# An antibody Fv against a DUF3310 domain

The binder covered a mostly helical surface of a DUF3310 domain-containing protein, where aliphatic and aromatic side chains lay among acidic and basic ones. It was an antibody Fv, and its heavy chain supplied most of the starting interface. All structures and binding outcomes described here came from computation, and none was measured.

Target sequence: MNHPVYKPKHYAKGPIECIDAVDVAISDLSGTEAHYTASAIQYLWRWKAKGGAEDLRKARWYIDRLIEKVDRR

Starting Fv: VH: EVQLQESGPSLVKPSQTLSLTCSVTGDSVIFGYWSWIRKFPGNKLEYMGYIFGDGDTNYHPSLKSRISITRDTSKNQYYLQLNSVTTEDTATYYCASAGLAVWGAGTTVTVSS VL: DIVLTQSPATLSVTPGDSVSLSCRASQSVGSTLHWYQQKSHESPRLLIKYVSTRESGIPSRFSGSGSGTDFTLSINSVETEDFGMYFCQQRHNGQATFGGGTKLEIK

Predicted starting complex, target first:
């Protein structure tokens, strides 16, 4: 049951994983808003360990899509 | 609104590969994450794994050696492949959206000679 | 793997009764425990998320409580439409597991 050393995946940060954070964040969202939010969080979660600045640009793209949806109403 | 529909064969022989399609409407598979779940005879549910819209996957450890989840963004579909099936893989297979909020209707697959 | 044990396996009641369904986790899942209803020939429907938050459109007679390893779904004044299977579900370290289910049936 006990592991001698934690081997976190690029989505794991201590007591929760990326998908856990995504699920909390989208719990009151639906459809496109939920999915854009999930993607933005995914890229923000992993950028340092994986994609670097490119992941930050992808996160920004999803945030911009969310802003466009909200601005339409 | 997001809608999901599973499709694929209802009968697969042992040792073959089970291949299922989830067709998504109302949103794009490149956004968020998408899951496969199965329900065995006897009502046991098993979460099989998920794929983020960018293609990154995570699988149930017991399936990791034989499962693959992929997507085709041009068709707005994502897929389940399960290799080397046995009769113990007989189940109803569901696809589901992020947060397991919306589920497809399910497709029953029997593994039998 | 975190094992979720639901009890009882079957609960026979008369419409109008109030009932409680139990879900016990083999280790603490904090508050990441959710409840689903599945009627015959239907896909699961999310009822309660994060222990006690009702999903939109779910009647107020459904409520959830608990923490850590012990969780309860309560149905006050069961209606005929409530009969079916109930599953608890958790996700810990990215891995989701479901309980074995409780069948709620008419007495």
């Amino acid at each position: 049951m006990n592991h001698p050393v934690y081997k976190p995946k690029h989505y794991a940060k201590g007591p929760i994983e990326c998908i856990d954070a995504v699920d909390v964040a989208i719990s009151d969202l639906s459809g496109t808003e939920a999915h854009y939010t999930a993607s933005a969080i995914q890229y923000l979660w992993r950028w340092k360990a994986k994609g670097g600045a490119e992941d930050l640009r992808k996160a920004r793209w999803y945030i911009d899509r969310l802003i466009e949806k909200v601005d339409r109403r | 609104e997001v809608q999901l529909q599973e499709s694929g064969p209802s009968l697969v022989k042992p040792s073959q590969t089970l291949s299922l399609t989830c067709s998504v409407t109302g949103d794009s598979v490149i956004f968020g994450y998408w899951s496969w779940i199965r329900k065995f005879p006897g009502n046991k549910l098993e979460y099989m794994g998920y794929i983020f819209g960018d293609g990154d996957t995570n699988y149930h450890p017991s399936l990791k050696s034989r499962i693959s989840i992929t997507r085709d963004t041009s068709k707005n579909q994502y897929y389940l492949q399960l290799n080397s099936v046995t009769t113990e893989d007989t189940a109803t297979y569901y696809c589901a959206s992020a947060g397991l909020a919306v589920w497809g209707a399910g497709t029953t697959v029997t593994v039998s000679s | 793997d975190i094992v979720l044990t639901q009890s009882p396996a079957t609960l026979s009641v008369t419409p109008g009764d109030s009932v409680s369904l139990s879900c016990r986790a083999s280790q603490s899942v904090g508050s990441t425990l959710h409840w689903y209803q599945q009627k015959s020939h239907e896909s699961p429907r999310l009822l309660i998320k994060y222990v006690s938050t009702r999903e939109s459109g779910i009647p107020s007679r459904f409520s959830g409580s608990g923490s850590g390893t012990d969780f309860t779904l309560s149905i006050n004044s069961v209606e005929t439409e409530d009969f079916g299977m109930y599953f608890c579900q958790q996700r810990h370290n990215g891995q989701a597991t479901f309980g074995g289910g409780t069948k709620l049936e008419i007495k």

Residues are numbered sequentially along each chain, without an antibody numbering scheme. Antibody residues are labelled heavy-chain or light-chain, and all others belong to the target. Each candidate carried one mutation and was compared with the parent sequence, the best design at that point.

In the starting model, CDR-H1 reached His35, Tyr36 and Tyr62 at one end and Ile19, Val22 and Asp23 at the other. CDR-H2 faced Tyr11, Ile19, Gln42, Arg46 and Lys50, while the light chain lay along Ile19, Asp23, Val24 and Ser27.

## CDR-H2 beside Gln42

The first candidate changed heavy-chain Phe52 to Trp, and predicted affinity increased. The phenylalanine had rested against Gln42 alone. The tryptophan kept that contact and also reached Tyr11, Cys18, Ile19 and Val22. These residues form a largely nonpolar patch, and the wider indole ring probably covered surface that a phenyl ring left unfilled. This candidate became the parent sequence.

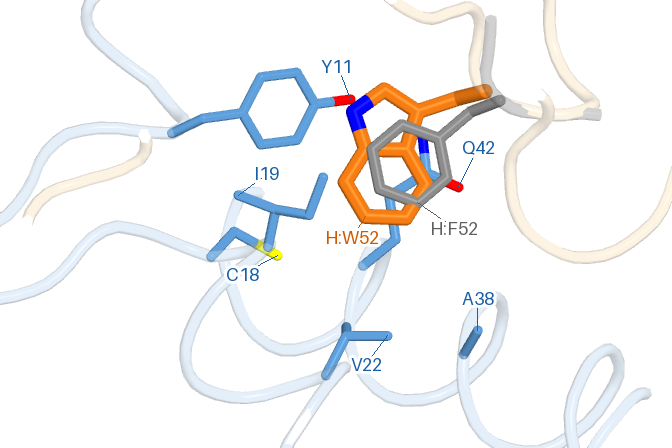
Heavy-chain Phe52 to Trp, with the old side chain in gray, the new one in orange, and target residues Tyr11, Cys18, Ile19, Val22, Ala38 and Gln42 in blue. In every panel, a dashed line is a polar contact in that particular model; a bond that most other predictions lack is treated as absent in the text.

## CDR-H1 along His35 and Ser39

Mutating heavy-chain Ile30 to Phe left the score essentially unchanged. Both side chains only grazed Ser39 and Tyr62. The position seemed too peripheral for an aromatic ring to find additional packing, and the isoleucine stayed.

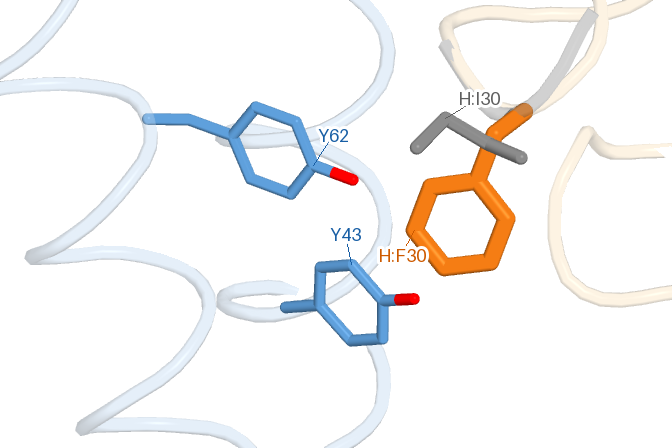
Heavy-chain Ile30 to Phe, shown with target Tyr43 and Tyr62.

Heavy-chain Gly32 to Leu was predicted to stabilize the complex. The glycine had used its backbone to hydrogen bond with Ser39 and with the backbone of His35. The leucine gave up those bonds and laid its side chain against Ile26 and His35.

The neighbours adjusted as well. Heavy-chain Phe31 lost a backbone hydrogen bond to His35 and its contacts with Trp61 and Tyr62. In exchange, heavy-chain Asp27 formed a hydrogen bond to His35, heavy-chain Tyr33 settled against Asp23, and heavy-chain Asp54 bonded to Tyr43. Burying a hydrophobic side chain where there had been none, together with these adjustments, apparently outweighed the losses. The leucine was carried forward.

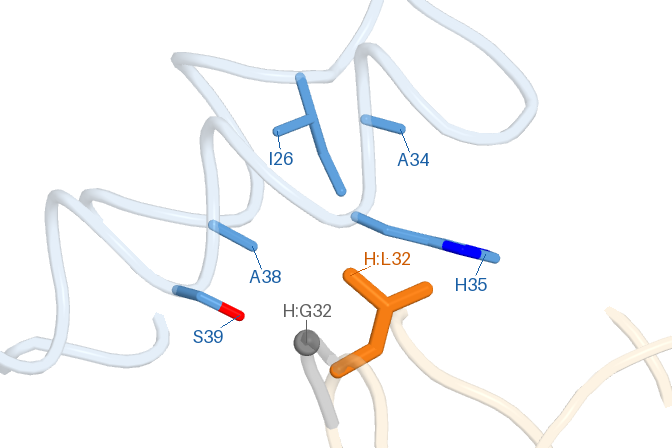
Heavy-chain Gly32 to Leu, shown with target Ile26, Ala34, His35, Ala38 and Ser39.

## CDR-H2 between Ile19 and Arg46

With heavy-chain Tyr50 changed to Ile, the candidate scored far below the parent sequence. Isoleucine still touched Ile19, as the tyrosine had, but farther away heavy-chain Asp27 lost its hydrogen bond to His35 and heavy-chain Phe31 lost Tyr36. A short, branched side chain may have been unable to fill the space occupied by the flat ring. The mutation was dropped.

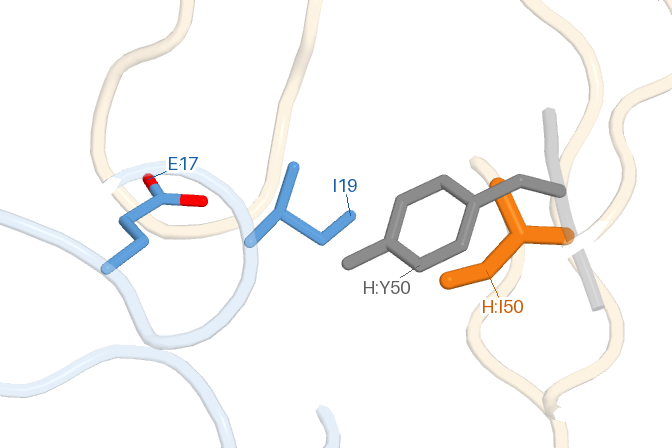
Heavy-chain Tyr50 to Ile, shown with target Glu17 and Ile19.

Changing heavy-chain Asp54 to Gln gave a much poorer predicted binder. The aspartate had made a salt bridge with Arg46 and hydrogen bonds to Gln42 and Tyr43. Glutamine kept the bond to Gln42, but it only leaned against Tyr43 and had no charge to pair with the arginine. In CDR-H1, heavy-chain Asp27 and Leu32 lost their contacts with His35, and heavy-chain Phe31 lost Tyr36. Since the mutation both removed a charge and lengthened the side chain, this candidate could not separate the two effects. The aspartate was retained.

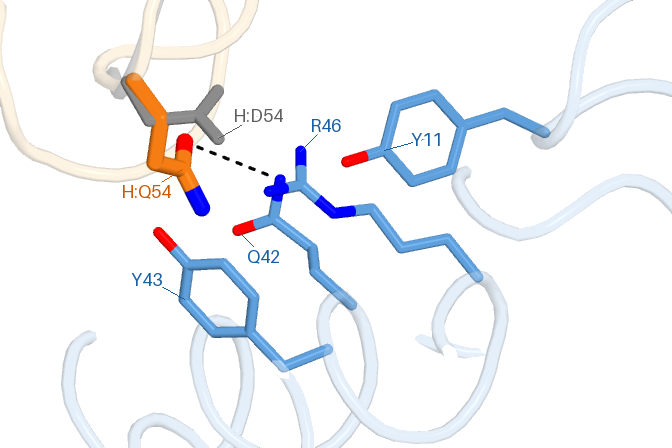
Heavy-chain Asp54 to Gln, shown with target Tyr11, Gln42, Tyr43 and Arg46.

Heavy-chain Tyr50 to Val was predicted to destabilize the complex severely. Valine also maintained the contact with Ile19, and this time nothing was lost elsewhere, so the contacts did not explain the drop. With isoleucine and valine faring alike, the likely requirement was the tyrosine's bulk, ring shape or hydroxyl, perhaps partly to support the antibody's own structure. The tyrosine stayed.

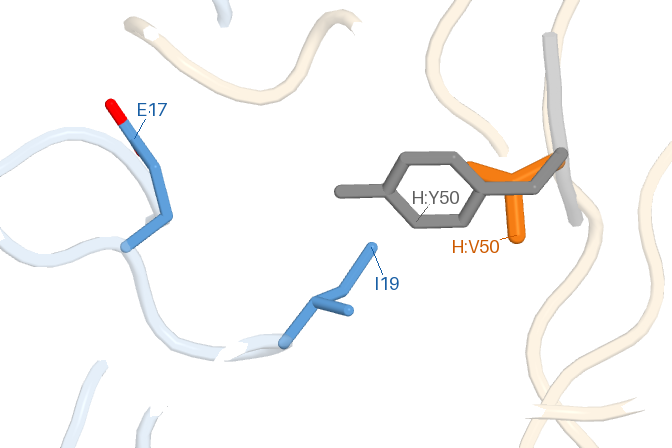
Heavy-chain Tyr50 to Val, shown with target Glu17 and Ile19.

## The heavy-chain loops around Ile19 and Asp23

Predicted affinity decreased sharply when heavy-chain Tyr33 was mutated to Arg. The tyrosine had lain against Ile19 and Asp23 while hydrogen bonding to the aspartate. Arginine could in principle pair with that carboxylate, but the complex could not be modelled reliably, so no new contacts could be assigned. A flexible, charged side chain was presumably a poor substitute for a rigid ring beside Ile19, and it was not kept.

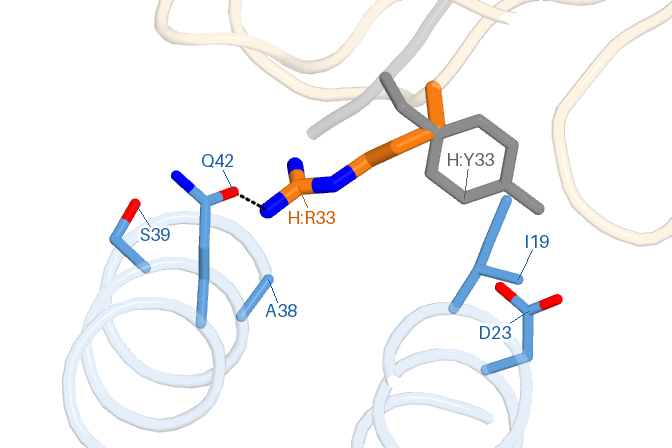
Heavy-chain Tyr33 to Arg, shown with target Ile19, Asp23, Ala38, Ser39 and Gln42.

The candidate carrying heavy-chain Gly99 to Ala, in CDR-H3, scored level with the parent sequence. Either residue made only a glancing contact with Asp23. Heavy-chain Asp56 picked up some packing against Lys50, with no evident benefit. There appeared to be room for a methyl group but little for it to do, and the glycine remained.

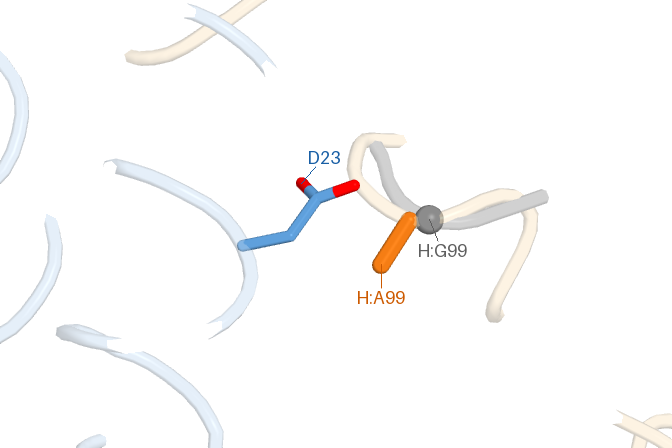
Heavy-chain Gly99 to Ala, shown with target Asp23.

Heavy-chain Trp52 to Phe, which restored the starting residue, was far inferior by the score. In the parent sequence the tryptophan touched Cys18, Ile19, Val22 and Gln42, whereas phenylalanine again reached only Gln42. New contacts from light-chain Tyr50 to Asp20 and from light-chain Arg91 to Glu17 did not compensate. The larger ring had now been favored with either glycine or leucine at heavy-chain position 32, which strengthened the case for covering the nonpolar patch. Tryptophan was retained.

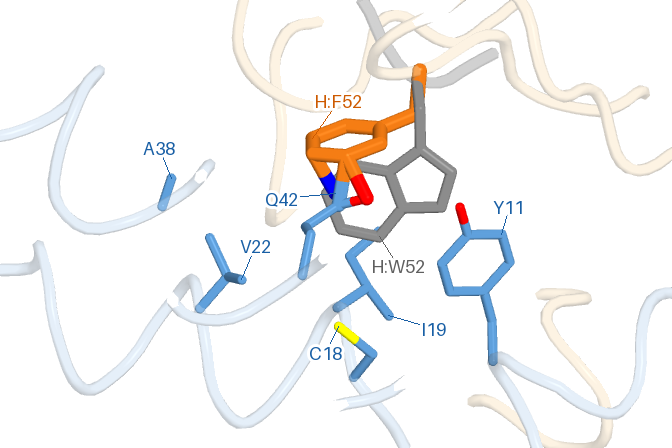
Heavy-chain Trp52 to Phe, shown with target Tyr11, Cys18, Ile19, Val22, Ala38 and Gln42.

Replacing heavy-chain Tyr33 with Asn produced a far poorer predicted binder. As with arginine, the model found no dependable arrangement of the complex. Asparagine can donate a hydrogen bond, but it is much shorter than tyrosine and probably could not both cover Ile19 and reach Asp23. The parent sequence was unchanged.

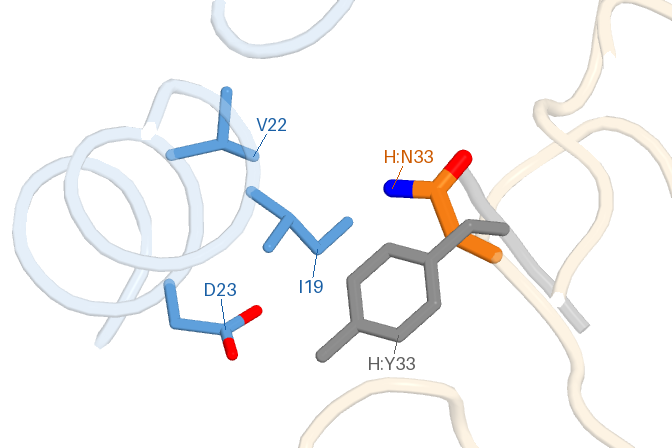
Heavy-chain Tyr33 to Asn, shown with target Ile19, Val22 and Asp23.

## CDR-H1 from His35 to Asp23

Heavy-chain Phe31 to Trp scored below the parent sequence. The phenylalanine had sat against His35 and Tyr36. Tryptophan kept His35 but traded Tyr36 for the target's Gly31 and Thr32, and heavy-chain Asp27 lost its hydrogen bond to His35. The larger ring seemed to need a different position, giving up an aromatic partner for two small residues. Phenylalanine stayed.

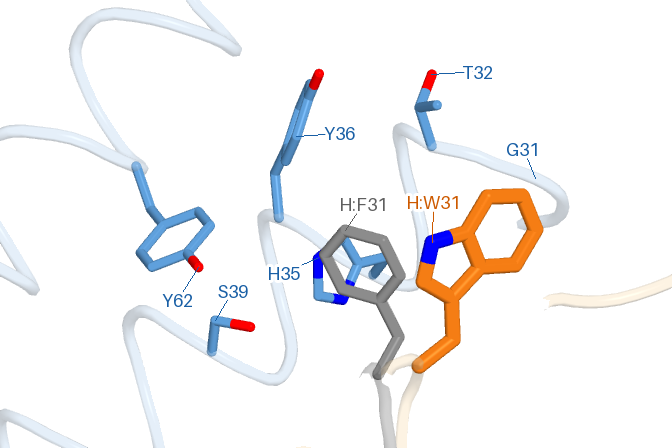
Heavy-chain Phe31 to Trp, shown with target Gly31, Thr32, His35, Tyr36, Ser39 and Tyr62.

Mutation of heavy-chain Leu32 to Glu was predicted to destabilize the complex greatly. The leucine had been nestled against Ile26 and His35, while the glutamate candidate yielded no trustworthy binding geometry. A carboxylate is costly to remove from water, and the surroundings of Ile26 probably offered little in return. Across glycine, leucine and glutamate, the position appeared to reward added bulk when it was nonpolar. Leucine was kept.

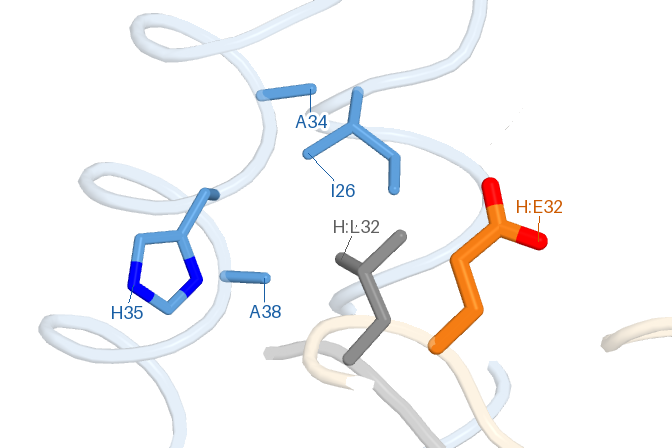
Heavy-chain Leu32 to Glu, shown with target Ile26, Ala34, His35 and Ala38.

When heavy-chain Tyr33 became Leu, predicted affinity decreased steeply. Leucine preserved the contact with Ile19 but lost both the packing and the hydrogen bond at Asp23. The Fv also moved on the target, separating heavy-chain Asp27 and Leu32 from His35 and heavy-chain Phe31 from Tyr36. Charged, small polar and aliphatic replacements had all scored poorly here, suggesting that the site needed a ring and a well-placed hydrogen-bonding group together. The tyrosine was retained.

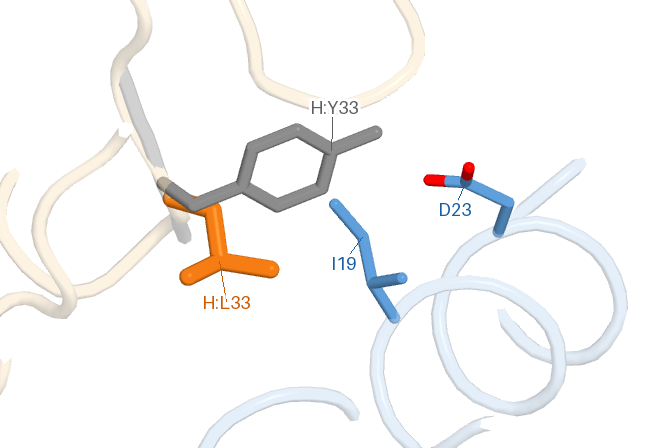
Heavy-chain Tyr33 to Leu, shown with target Ile19 and Asp23.

## The light chain near Val24

Light-chain Tyr50 to Met, in CDR-L2, made no appreciable difference to predicted affinity. The tyrosine had touched Val24, and methionine touched both Val24 and Ser27. Light-chain Lys49 gained a hydrogen bond to the Ser27 backbone, light-chain Arg91 a salt bridge with Asp23, and the backbone of light-chain Gly94 a hydrogen bond to Asp20.

Across the interface, however, heavy-chain Asp54 lost its hydrogen bonds to Gln42 and Tyr43, and heavy-chain Asp56 lost its salt bridge with Arg46. The gains on one chain may simply have offset the losses on the other. The parent sequence kept its tyrosine.

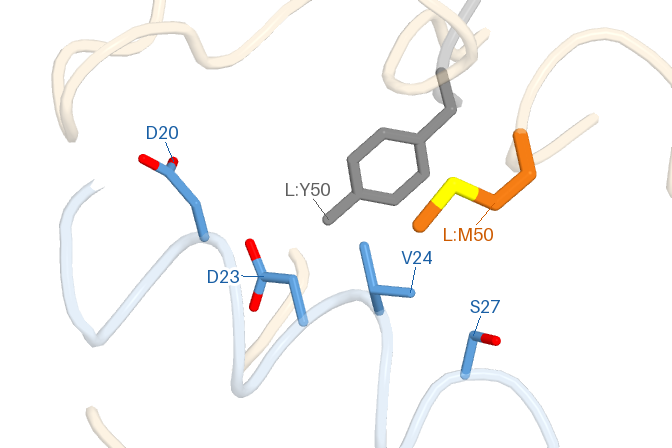
Light-chain Tyr50 to Met, shown with target Asp20, Asp23, Val24 and Ser27.

## CDR-H2 near Arg46 and Tyr11

The candidate with heavy-chain Asp54 changed to Glu scored far below the parent sequence. Glutamate kept the salt bridge with Arg46 and the hydrogen bond to Tyr43, and it added packing against Tyr43 and a salt bridge with Lys58. It lost the bond to Gln42, while heavy-chain Asp27 lost His35 and heavy-chain Phe31 lost Tyr36.

Preserving the charge was therefore not enough. Glutamate and glutamine are each one methylene longer than aspartate, and both disturbed distant CDR-H1 contacts, so the extra length probably interfered with the seating of the heavy chain. Aspartate remained.

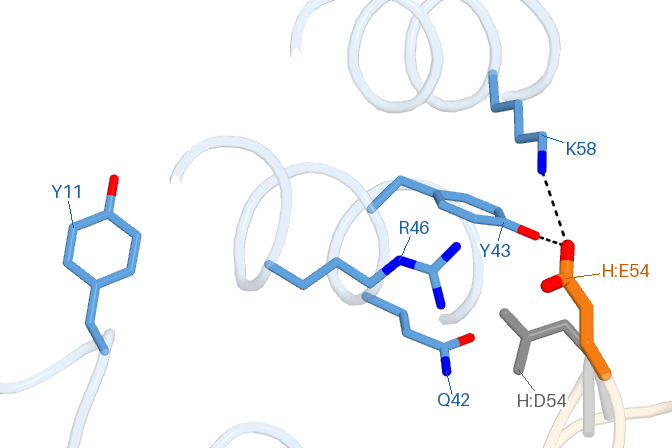
Heavy-chain Asp54 to Glu, shown with target Tyr11, Gln42, Tyr43, Arg46 and Lys58.

Heavy-chain Asn58 to Leu gave a better predicted binder. The asparagine had made no consistent contact with the target, and the leucine only brushed Tyr11, Ala12 and Glu17. Elsewhere, heavy-chain Asp54 gained packing against Tyr43, and light-chain Tyr50 gained a hydrogen bond to Asp20. A nonpolar side chain may have helped close this edge of the interface, although such light contacts explained the improvement only in part. The mutation was adopted.

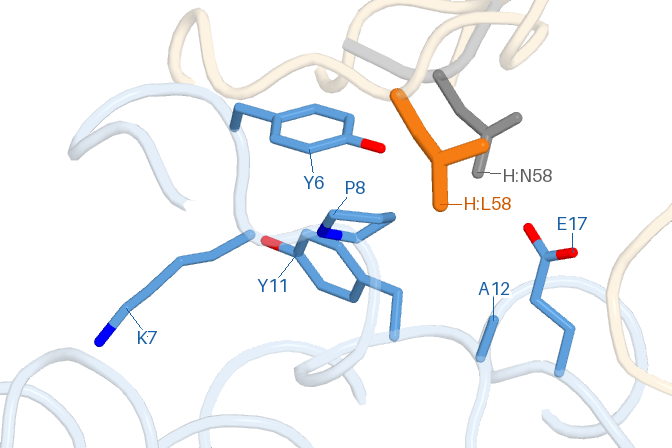
Heavy-chain Asn58 to Leu, shown with target Tyr6, Lys7, Pro8, Tyr11, Ala12 and Glu17.

## The whole interface

The best design combined three heavy-chain mutations: Gly32 to Leu, Phe52 to Trp and Asn58 to Leu. It scored far above the starting Fv, and its interface was modelled with confidence.

Final Fv: VH: EVQLQESGPSLVKPSQTLSLTCSVTGDSVIFLYWSWIRKFPGNKLEYMGYIWGDGDTLYHPSLKSRISITRDTSKNQYYLQLNSVTTEDTATYYCASAGLAVWGAGTTVTVSS VL: DIVLTQSPATLSVTPGDSVSLSCRASQSVGSTLHWYQQKSHESPRLLIKYVSTRESGIPSRFSGSGSGTDFTLSINSVETEDFGMYFCQQRHNGQATFGGGTKLEIK

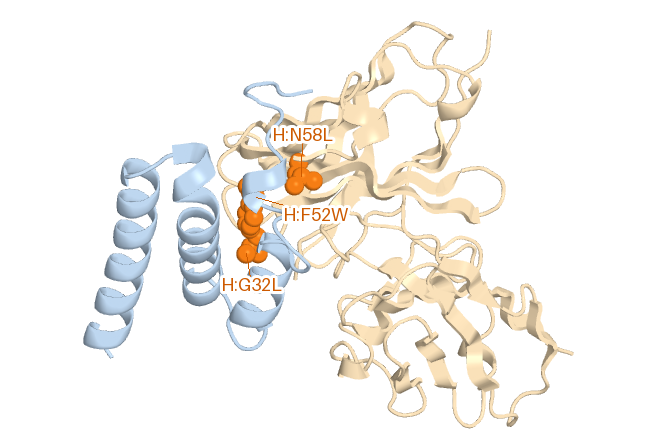
The final complex, with the target in pale blue, the binder in pale orange and the side chains that differ from the start as orange spheres.

## What this target wants from a binder

The predictions favored aromatic cover around Ile19. Heavy-chain Trp52 spanned Tyr11, Cys18, Ile19, Val22 and Gln42 in the final model. Heavy-chain Tyr33 and Tyr50 each lay against Ile19 while hydrogen bonding to an acidic neighbour, Asp23 and Glu17 respectively.

Near His35, the preferred side chains were hydrophobic and of moderate size, with phenylalanine at heavy-chain position 31 and leucine at 32. Near Arg46, the predictions favored a short acid at heavy-chain position 54 that could also reach Gln42 and Tyr43. Heavy-chain Asp56 paired with Arg46 and Lys50, though it was never varied. At the rim, leucine was preferred to asparagine at heavy-chain position 58, while heavy-chain positions 30 and 99 and light-chain position 50 each tolerated the one alternative tried.

The predictions argued against removing the rings at heavy-chain positions 33 and 50, shrinking the ring at 52 or enlarging the one at 31. They also disfavored an acid at heavy-chain position 32 and a longer side chain at 54, even one that added a salt bridge.